Redesigning an Antibody Fv Against an Endonuclease, One Replacement at a Time

The target is an endonuclease, and the binder is an antibody Fv made of a heavy chain (H:) and a light chain (L:), with residues numbered sequentially along each chain.

Target sequence: MPWMQFKPSPVPYVIQHKYKPDFKVSTLQPCGSTKNLLVEVKGYFQEASEASKYIWVREALPPDTELVFIFERPNTACHWLSKRKDGTKQSMAEWAERNGFRWFTLETFKESFPNE

Starting binder: VH: EVKLHQSGAELVNPGASVKISCKAPGYTFSRAKMEWVKQRPGHGLEWIGEIGNVRAYINYNEKFKDKATFTADTSSNTAYMQLSSLTSDDSAVYYCAKAIIQYWGQGTTVTVSS VL: DIELTQSPSSMYASLGERVTITCKASQDIYQNVNWFQQKPGKSPKTLIYHDKNLYDGVPSRFSGSGSGQDYSLIISSLEFEDMGIYYCLQGSSDEITFGGGTKLELK

Here is the predicted structure of the unmutated complex.
């Protein structure tokens, strides 16, 4: 009588999360490859966990894909961060730069990617 | 699992300089800040500063801005910290750490002879 | 600068005991706190990041909690390998600061 292993060794699994950007822009590079730009339009983040989500999303992107922000008000203070020595909080733009994200206003985005 | 590998222990004369290296895997290096931390026996941990690998920027703890100099070489996936004008107070273990200090290097012991 | 005050600075505990280590910040840090362990002669090992997230491979007896200025690391049932020094750190501002550490010793 063949017998099977009951309660085998654990099998690891991953709970995957999906991210849907506001826009996607694809460009053909001079070398013939495609570069993808995922664009998120934000006024502010509601809390630290939303900011952490975008960091995790970037860490999961393939090398040919970049997440960028369009900030409606780039100088808005990040209310989920602590005050610096000068009594101010990092702005949305400063947060993006310190975390390695490119950011734009709508105007500067249009200048960088005309006809989009 | 991410691994940060630091250069070996240093024994140096007062007034000299040392340069500590911290090598990371390429994907980790290009997408994260590198933090530098000092630990002396009985003095706890002190943040020296950070260097951004994706966008060029450097932020020093004011206490260390005249002591430490950060550089990075993206072609070798290596961050560097140079300590200048060494005194006995600079004898310590120095760590590199990746983003929000989730991943630590093994430490580099610097001993400044008296 | 955001000052982190860790309590206690040292403590003795028995195997199986519930251990709580606290970290008080000088201002709100919005759960931007990490906890790590350091054993003698070893490099630090991250236990908890962003207040409540267990780092990969860390036993489930470790947990974090807190809000505002007040944060805790909890070991639900102390094991022998848990001896060492525990630190909190914050990354909520443009600087990183550390707690003074808590030395945990077997009773």
């Amino acid at each position: 009588m063949p017998w099977m292993q009951f309660k085998p060794s654990p099998v690891p699994y991953v709970i995957q999360h999906k991210y849907k950007p506001d826009f996607k822009v694809s460009t053909l590079q001079p070398c013939g490859s495609t570069k993808n730009l995922l664009v998120e339009v934000k006024g502010y983040f509601q809390e630290a966990s939303e900011a952490s989500k975008y960091i995790w999303v970037r860490e999961a992107l393939p090398p040919d894909t970049e997440l960028v922000f369009i900030f409606e008000r780039p100088n808005t203070a990040c209310h989920w961060l602590s005050k610096r020595k000068d009594g101010t909080k990092q702005s949305m733009a400063e947060w993006a730069e310190r975390n390695g994200f490119r950011w734009f206003t709508l105007e500067t985005f249009k200048e960088s990617f005309p006809n989009e | 699992e991410v691994k940060l590998h630091q250069s070996g222990a240093e024994l140096v004369n007062p007034g000299a300089s040392v340069k500590i290296s911290c090598k990371a895997p390429g994907y980790t290096f290009s997408r994260a800040k590198m933090e530098w931390v000092k630990q002396r026996p009985g003095h706890g941990l002190e943040w020296i500063g950070e260097i951004g690998n994706v966008r060029a920027y450097i932020n020093y703890n004011e206490k260390f801005k005249d002591k430490a100099t950060f550089t990075a070489d993206t072609s070798s996936n290596t961050a560097y910290m140079q300590l200048s004008s060494l005194t006995s107070d600079d004898s310590a273990v120095y760590y590199c750490a990746k983003a929000i200090i989730q991943y630590w290097g093994q430490g580099t012991t610097v001993t400044v002879s008296s | 600068d955001i000052e982190l005050t860790q309590s206690p600075s040292s403590m003795y505990a028995s195997l199986g005991e519930r251990v709580t280590i606290t970290c008080k910040a000088s201002q709100d840090i919005y759960q931007n706190v990490n906890w790590f362990q350091q054993k003698p002669g070893k490099s630090p090992k991250t236990l908890i990041y962003h207040d409540k997230n267990l780092y990969d491979g860390v036993p489930s007896r470790f947990s974090g909690s807190g809000s505002g200025q007040d944060y805790s690391l909890i070991i639900s049932s102390l094991e022998f390998e848990d001896m060492g020094i525990y630190y909190c750190l914050q990354g909520s501002s443009d600087e990183i600061t550390f707690g003074g550490g808590t030395k945990l010793e077997l009773k």

The structures described here are computed models, and every verdict on binding is a prediction drawn from a modelled interface, not a measurement.

Step 1 was H:G52V, in CDR-H2. Consequence of H:G52V: predicted stronger binding, so it became the new reference. H:Gly52 had made no steady contact with the target. The valine that took its place lightly touched the target's Arg98 and Gly100, at the end of a helix and the start of the loop after it. Elsewhere, L:Tyr30 gained contact with the target's Ser82, while H:Arg55 lost its packing on Glu97 and L:Gln27 lost a side-chain hydrogen bond to the backbone of Lys83. A likely reason for the gain is that valine offers a small nonpolar surface where glycine has no side chain at all.

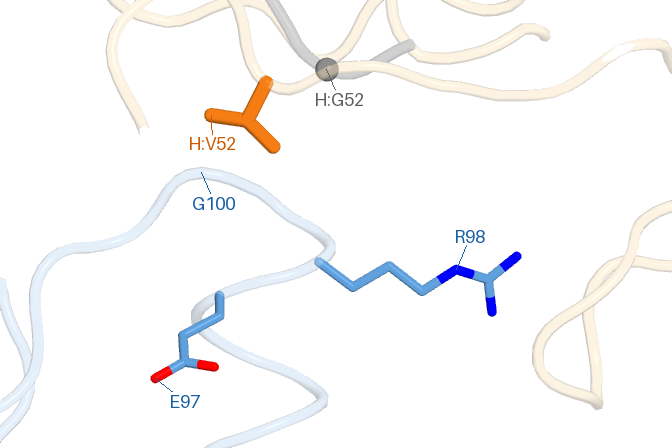
Close-up of H:G52V with the target's Glu97, Arg98 and Gly100; the old side chain is gray, the new one orange and the target's residues blue. Each close-up shows one of several predicted models, with close polar atoms joined by dashes; the text counts only contacts that most of the models share.

Step 2 was L:S93G, in CDR-L3. For the binder in complex with the target, the L:S93G variant was predicted to be an affinity-neutral change, and the reference stayed as it was. L:Ser93 had used its backbone to hydrogen bond with the target's Gln90. Glycine lost that bond and only brushed against Ser82, and the neighboring L:Glu95 lost its salt bridge with Lys85. Since the change removed polar contacts at little predicted cost, those contacts probably contributed only modestly here.

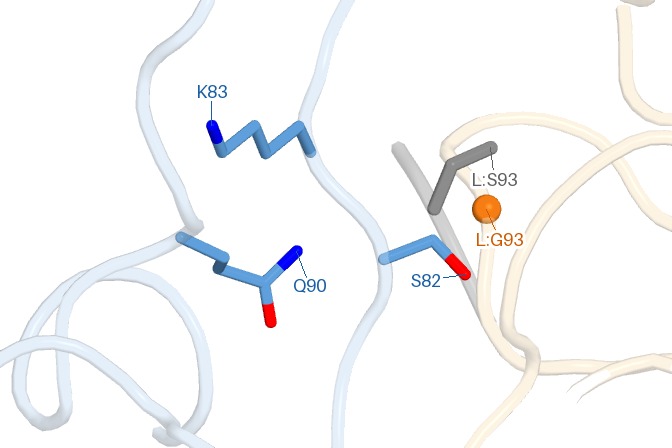
Close-up of L:S93G with the target's Ser82, Lys83 and Gln90.

Step 3 paired H:Q102W, in CDR-H3, with L:S92Y, in CDR-L3. Per the model, H:Q102W + L:S92Y probably lowers affinity for the target by a wide margin, and the pair was dropped. In the reference, H:Gln102 packed against the target's Trp56, and L:Ser92 hydrogen bonded with Ser82 through both its backbone and its side chain. The altered binder could not be placed on the target with any confidence, so its new contacts cannot be read. Both replacements swap a smaller polar side chain for a large aromatic one, and crowding is a reasonable suspicion, but this step alone cannot say which one did the harm.

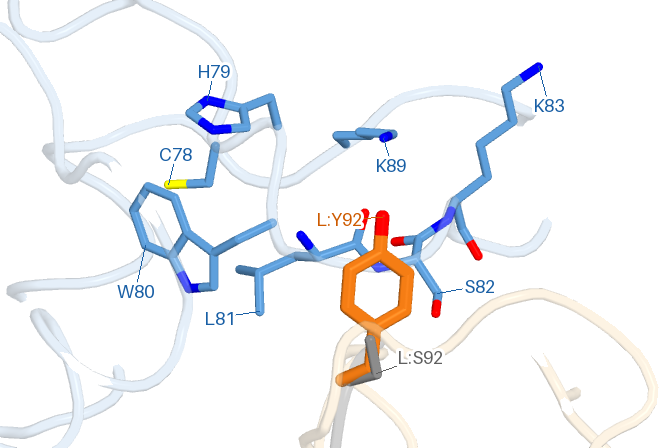
Close-up of L:S92Y, laid onto the earlier design's pose, with the target's Cys78, His79, Trp80, Leu81, Ser82, Lys83 and Lys89.

Step 4 was L:S92R, at the same CDR-L3 position but on its own. With L:S92R, the binder is expected to bind far less tightly, and the reference was kept. The starting point was again the serine and its hydrogen bonds with the target's Ser82. With arginine there, the model once more found no trustworthy placement on the target. Here a single replacement was enough to produce the large predicted loss. Arginine is much bulkier than serine and carries a positive charge, and its size is the feature it shares with the tyrosine of step 3, so a lack of room is the simplest inference.

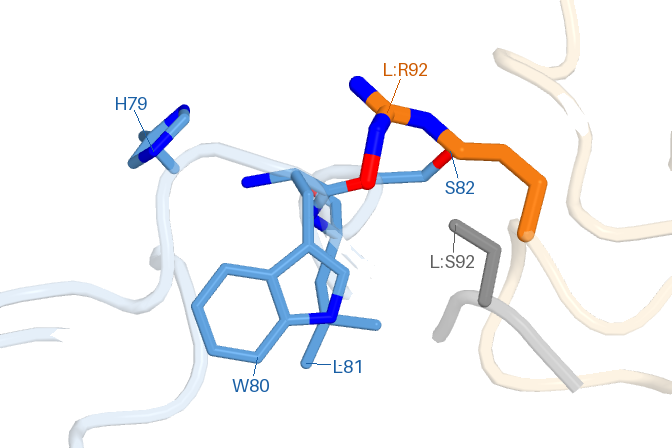
Close-up of L:S92R with the target's His79, Trp80, Leu81 and Ser82.

Step 5 was L:E95L, also in CDR-L3. Consequence of L:E95L: binding predicted to be preserved, with no change to the reference. L:Glu95 had formed a salt bridge with the target's Lys85, a pairing of opposite charges. Leucine cannot do that, and it found no steady contact of its own. On the heavy chain, H:Arg31 also lost its packing on Arg58. The salt bridge therefore seems to have added little in this model, perhaps because L:Asp1, another acidic residue, also paired with Lys85 in the reference.

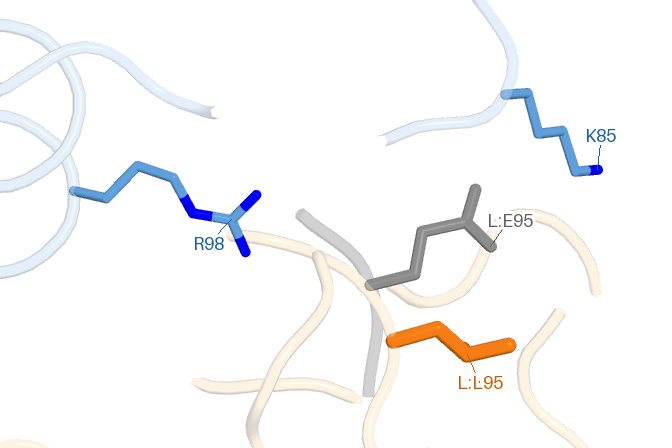
Close-up of L:E95L with the target's Lys85 and Arg98.

Step 6 was H:K98I, in CDR-H3. For the binder in complex with the target, the H:K98I variant was computed to be an affinity-neutral change, so the lysine stayed. H:Lys98 had made a salt bridge with the target's Glu59, on a helix. Isoleucine is uncharged, and it reached nothing steadily. H:Gln102 also lost its packing on Trp56, and L:Tyr30 its packing on Ser82. In return, L:Gln27 packed on Ser82 and its side chain hydrogen bonded to the backbone of Lys83. Those gains on the light chain may have offset the lost charge pair.

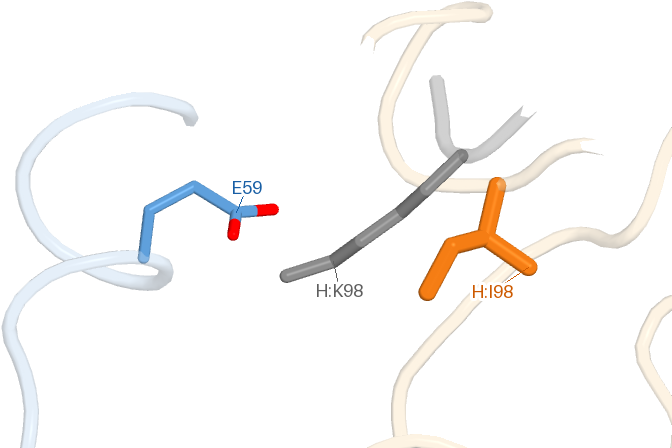
Close-up of H:K98I with the target's Glu59.

Step 7 was H:R31Y, in CDR-H1. Per the model, H:R31Y probably does not alter affinity for the target, and the reference held. H:Arg31 had packed on the target's Arg58 and used its side chain to hydrogen bond with the backbone of Pro62 and Thr65. Tyrosine kept the packing on Arg58 and added Glu66, but gave up those hydrogen bonds. Nearby, H:Tyr27 came to rest on Leu61, Pro62 and Pro63. The likely reading is an even trade, with polar contacts exchanged for aromatic surface.

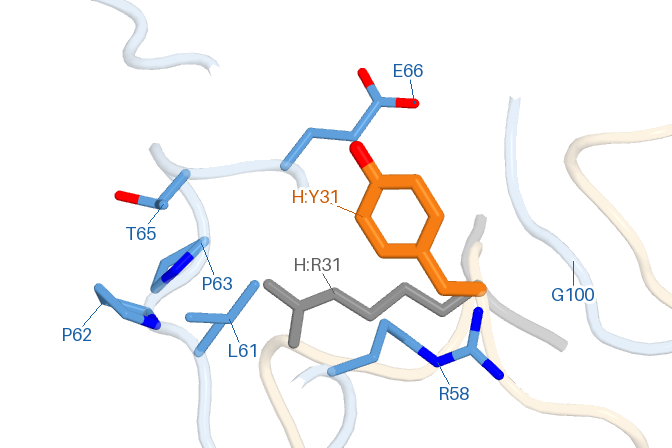
Close-up of H:R31Y with the target's Arg58, Leu61, Pro62, Pro63, Thr65, Glu66 and Gly100.

Step 8 was L:S93E, returning to the CDR-L3 position of step 2. With L:S93E, the binder is expected to bind less tightly, and the reference did not change. The backbone hydrogen bond from L:Ser93 to the target's Gln90 disappeared, and glutamate packed on Ser82 instead. Glycine had lost the same bond without a predicted penalty, so that loss is not a sufficient explanation. What sets glutamate apart is its longer, charged side chain, which may be poorly accommodated at this spot.

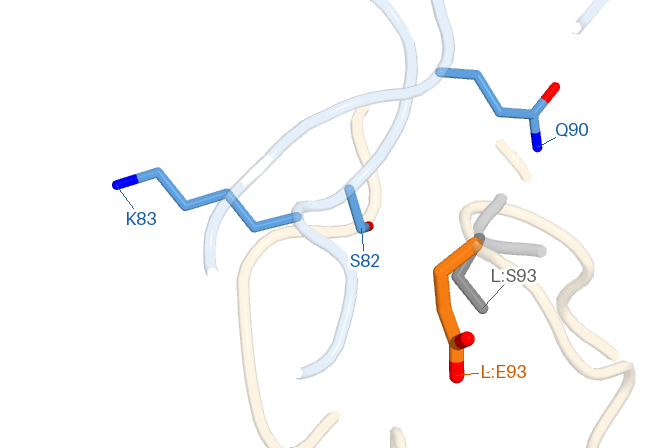
Close-up of L:S93E with the target's Ser82, Lys83 and Gln90.

Step 9 paired H:R31E, in CDR-H1, with L:D94F, in CDR-L3. Consequence of H:R31E + L:D94F: much weaker binding, by prediction, and neither was carried forward. H:Arg31 had packed on the target's Arg58 and hydrogen bonded to the backbone of Pro62 and Thr65. L:Asp94 had packed on Arg84 and made a backbone hydrogen bond to Arg98. No reliable placement emerged for the altered binder, so nothing can be said about what the new side chains touched. One plausible contributor is the loss of a negative charge beside Arg84, but the two replacements came together and the blame cannot be divided.

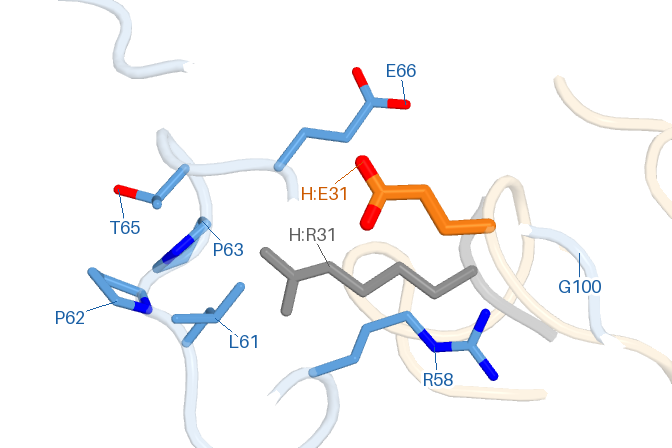
Close-up of H:R31E, laid onto the earlier design's pose, with the target's Arg58, Leu61, Pro62, Pro63, Thr65, Glu66 and Gly100.

Step 10 paired H:T28N with H:A32S, both in CDR-H1. For the binder in complex with the target, the H:T28N + H:A32S variant was predicted to be an affinity-enhancing change, and it became the new reference, on top of H:G52V. Neither original residue had touched the target steadily. Afterward, the side chain of H:Asn28 hydrogen bonded to the backbone of Arg58 and Leu61, and H:Ser32 hydrogen bonded with Glu59. H:Ala99 also packed on Glu59. H:Arg31 paid for this, losing its packing on Arg58 and its hydrogen bonds to Pro62 and Thr65. The small polar side chains probably suit the polar groups exposed here, though their separate shares are unknown.

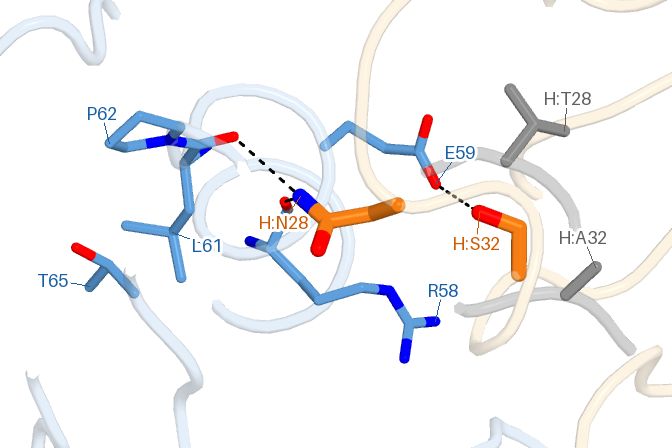
Close-up of H:T28N and H:A32S with the target's Arg58, Glu59, Leu61, Pro62 and Thr65.

Step 11 was L:I96Y, in CDR-L3. Per the model, L:I96Y probably does not alter affinity for the target, and the reference from step 10 stayed in place. L:Ile96 had no steady contact with the target. Tyrosine packed on Arg98, and L:Asp94 gained a backbone hydrogen bond to that same arginine. Against this, H:Ala99 left Glu59, H:Tyr103 left Trp56, and L:Asp1 lost its salt bridge with Lys85. The new aromatic contact was probably canceled out by those losses.

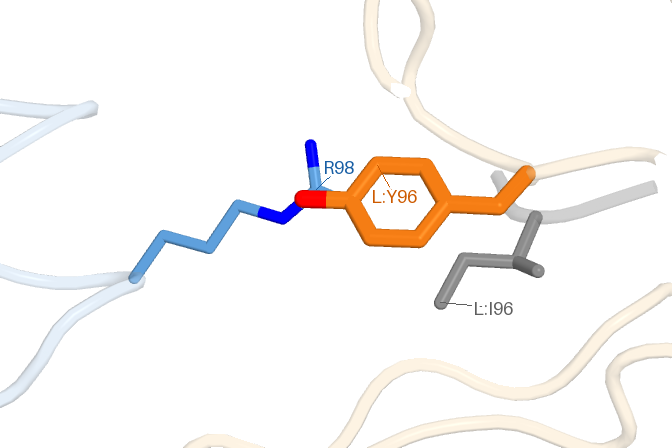
Close-up of L:I96Y with the target's Arg98.

Step 12 was L:Y55H, in CDR-L2. With L:Y55H, the binder is expected to bind just as tightly, and the tyrosine was retained. L:Tyr55 had packed on the target's Trp56, one aromatic ring against another. Histidine, with a smaller and more polar ring, made no steady contact. H:Ala99 lost its place on Glu59 too, while L:Gln27 gained packing on Ser82 and a side-chain hydrogen bond to the backbone of Lys83. As in step 6, gains around L:Gln27 may have balanced the loss.

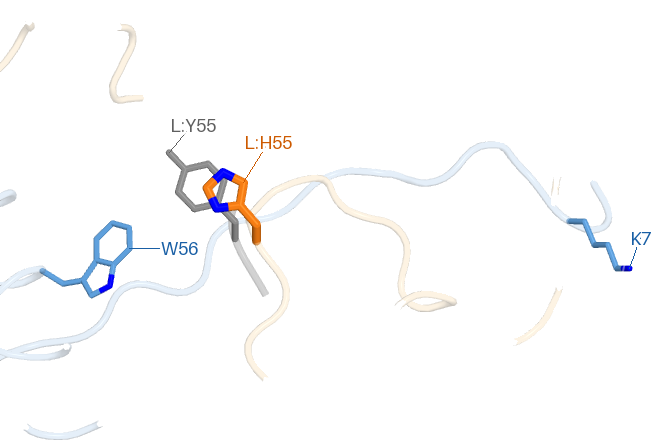
Close-up of L:Y55H with the target's Lys7 and Trp56.

Step 13 was H:Y27Q, in CDR-H1. Consequence of H:Y27Q: binding preserved, according to the prediction, and the reference was unchanged. H:Tyr27 had lain on the target's Leu61 and Pro63, in a loop with a largely nonpolar surface. Glutamine, which is polar and has no ring, made only slight contact with Ala60 and Leu61. L:Gln27 again picked up Ser82 and the backbone of Lys83, as L:Tyr30 let go of Ser82. The tyrosine's contact with the loop looks helpful but replaceable.

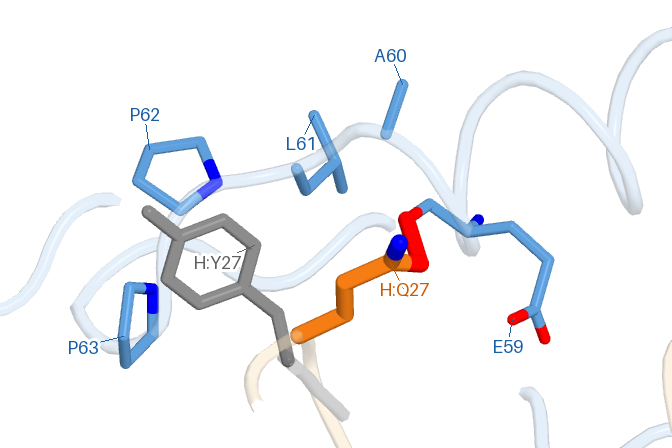
Close-up of H:Y27Q with the target's Glu59, Ala60, Leu61, Pro62 and Pro63.

Step 14 paired L:D28W, in CDR-L1, with L:S92D, in CDR-L3. For the binder in complex with the target, the L:D28W + L:S92D variant was modelled as a strongly affinity-reducing change, and it was set aside. L:Asp28 had used its backbone to hydrogen bond with Ser82, the same target residue held by L:Ser92. Tryptophan only grazed Ser82, and the aspartate at position 92 packed on it without the earlier hydrogen bonds. The damage spread: L:Tyr30 lost its hydrogen bond to Lys89, and both H:Tyr103 and L:Tyr55 came off Trp56. Losing two sets of hydrogen bonds to Ser82 at once is a likely cause, though the pair leaves their shares unresolved.

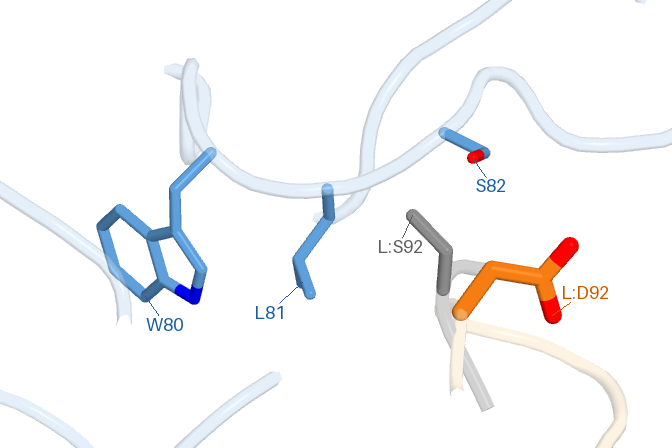
Close-up of L:S92D with the target's Trp80, Leu81 and Ser82.

Step 15 paired H:N28F, in CDR-H1, with L:E95Y, in CDR-L3. Per the model, H:N28F + L:E95Y probably lowers affinity for the target, so the reference was kept. The side chain of H:Asn28 had hydrogen bonded to the backbone of Arg58 and Leu61; phenylalanine cannot, and it packed on Glu59 instead. L:Glu95 had made only passing contact with Lys85, whereas tyrosine packed on it, and L:Ser93 gained a side-chain hydrogen bond to the backbone of Lys83. The lost asparagine bonds are the more likely problem, since position 95 had tolerated leucine in step 5, but the pair does not prove it.

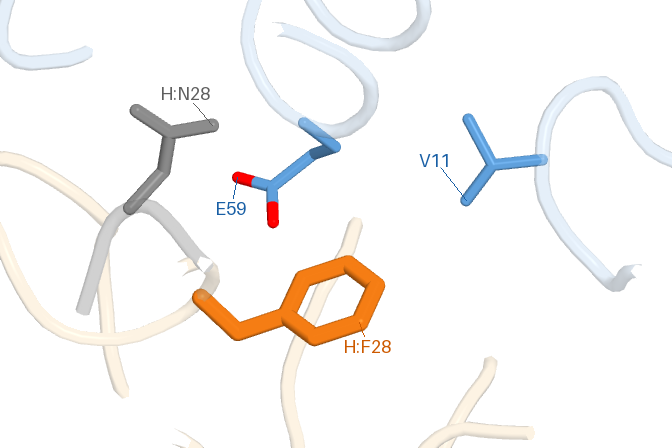
Close-up of H:N28F, with the old binder laid onto the new pose, and the target's Val11 and Glu59.

Step 16 was H:K98P, at the CDR-H3 position of step 6. With H:K98P, the binder is expected to bind less tightly, and the lysine stayed. The salt bridge with the target's Glu59 was lost, just as it had been with isoleucine. H:Ala99 also left Glu59, H:Tyr103 left Trp56 and L:Tyr30 left Ser82, while L:Gln27 made its familiar gains at Ser82 and Lys83. Because isoleucine was predicted to be neutral, the missing charge is not enough to explain the drop. Proline's rigid backbone, which may disturb the loop, is a fair inference.

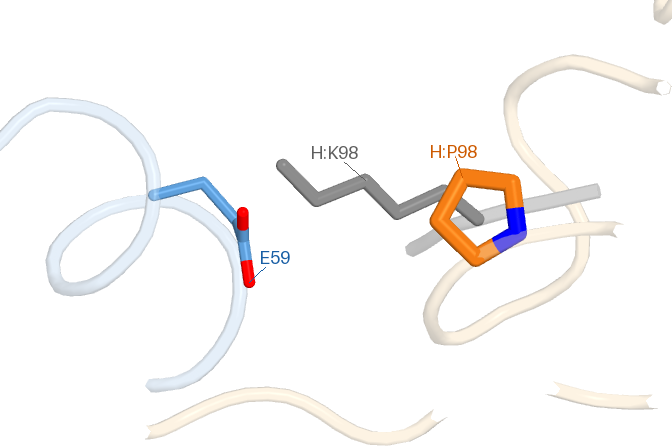
Close-up of H:K98P with the target's Glu59.

Step 17 was L:Y55F, at the CDR-L2 position of step 12. Consequence of L:Y55F: predicted binding about the same, and no change of reference. Phenylalanine differs from tyrosine only in lacking the hydroxyl group, and it kept the packing on the target's Trp56. The one contact lost was H:Ala99 on Glu59, over on the heavy chain. The hydroxyl is therefore probably not important here, which fits a contact made mainly by the ring.

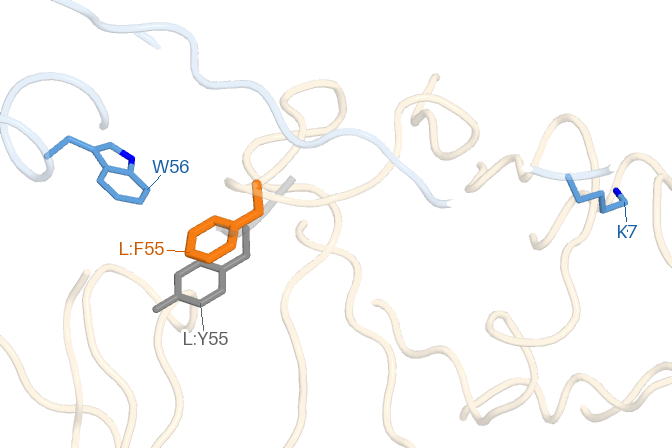
Close-up of L:Y55F with the target's Lys7 and Trp56.

Step 18 was L:L54F, next door in CDR-L2. For the binder in complex with the target, the L:L54F variant was predicted to be an affinity-enhancing change, and it became the new reference. Neither the leucine nor the phenylalanine made steady contact with the target, and no other contact was seen to shift. The contacts do not explain this gain. Phenylalanine is larger and aromatic, but how that would help remains open.

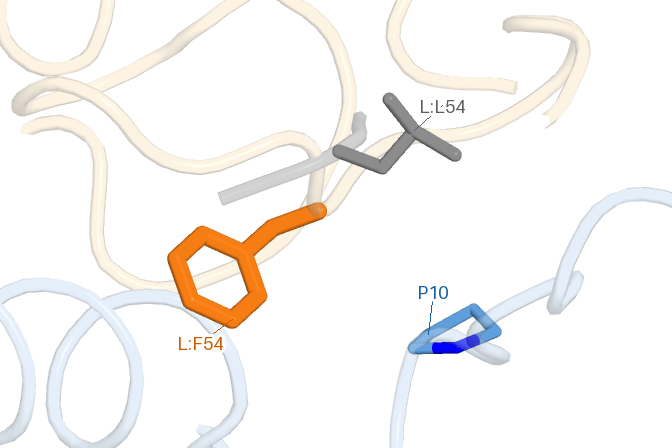
Close-up of L:L54F with the target's Pro10.

The best design overall is therefore the one from step 18, which carries H:G52V, H:T28N, H:A32S and L:L54F. It is predicted to bind far better than the starting binder, and its modelled interface is a confident one.

Final binder: VH: EVKLHQSGAELVNPGASVKISCKAPGYNFSRSKMEWVKQRPGHGLEWIGEIVNVRAYINYNEKFKDKATFTADTSSNTAYMQLSSLTSDDSAVYYCAKAIIQYWGQGTTVTVSS VL: DIELTQSPSSMYASLGERVTITCKASQDIYQNVNWFQQKPGKSPKTLIYHDKNFYDGVPSRFSGSGSGQDYSLIISSLEFEDMGIYYCLQGSSDEITFGGGTKLELK

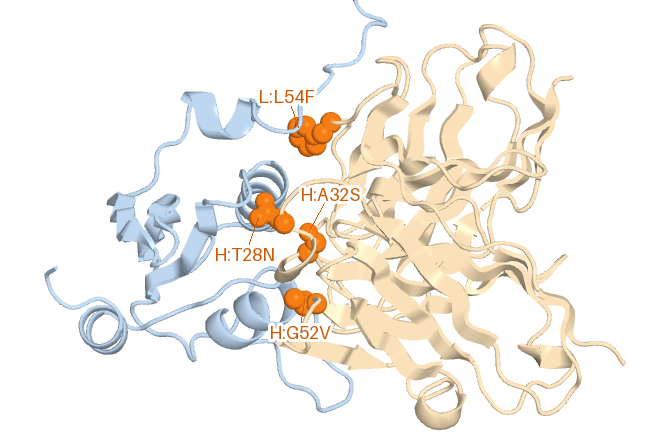
The whole final complex, with the target in pale blue, the binder in pale orange, and the side chains that differ from the start shown as orange spheres.

What does this target want from a binder? The predictions favor a small serine at L:92, hydrogen bonded to the target's Ser82. Arginine alone was heavily penalized there, and tyrosine and aspartate each appeared in pairs that fared just as badly. Beside it, L:93 accepted glycine but not glutamate, so a small residue looks safest. L:Tyr30, never replaced, supports the same region by packing on Trp80, Leu81 and Ser82 and hydrogen bonding to Lys89.

On the heavy chain, the predictions favor small polar side chains at H:28 and H:32, where asparagine and serine reach the backbone of Arg58 and Leu61 and the acid of Glu59. They were gained together, so their individual worth is uncertain. A small nonpolar valine at H:52, near Gly100, is favored over glycine. At H:98, lysine can pair with Glu59 and isoleucine was tolerated, but proline is best avoided.

Other positions look forgiving. H:27 accepted glutamine, L:95 accepted leucine, L:96 accepted tyrosine, and L:55 accepted both phenylalanine and histidine, even though only phenylalanine kept the packing on Trp56. H:31 accepted tyrosine, while glutamate there was seen only in a pair that failed badly in the model. Phenylalanine at L:54 is favored for reasons the contacts do not reveal. The broad lesson is that losing one visible contact often cost little in these predictions, whereas putting a bulky side chain in a tight, hydrogen-bonded spot could cost a great deal.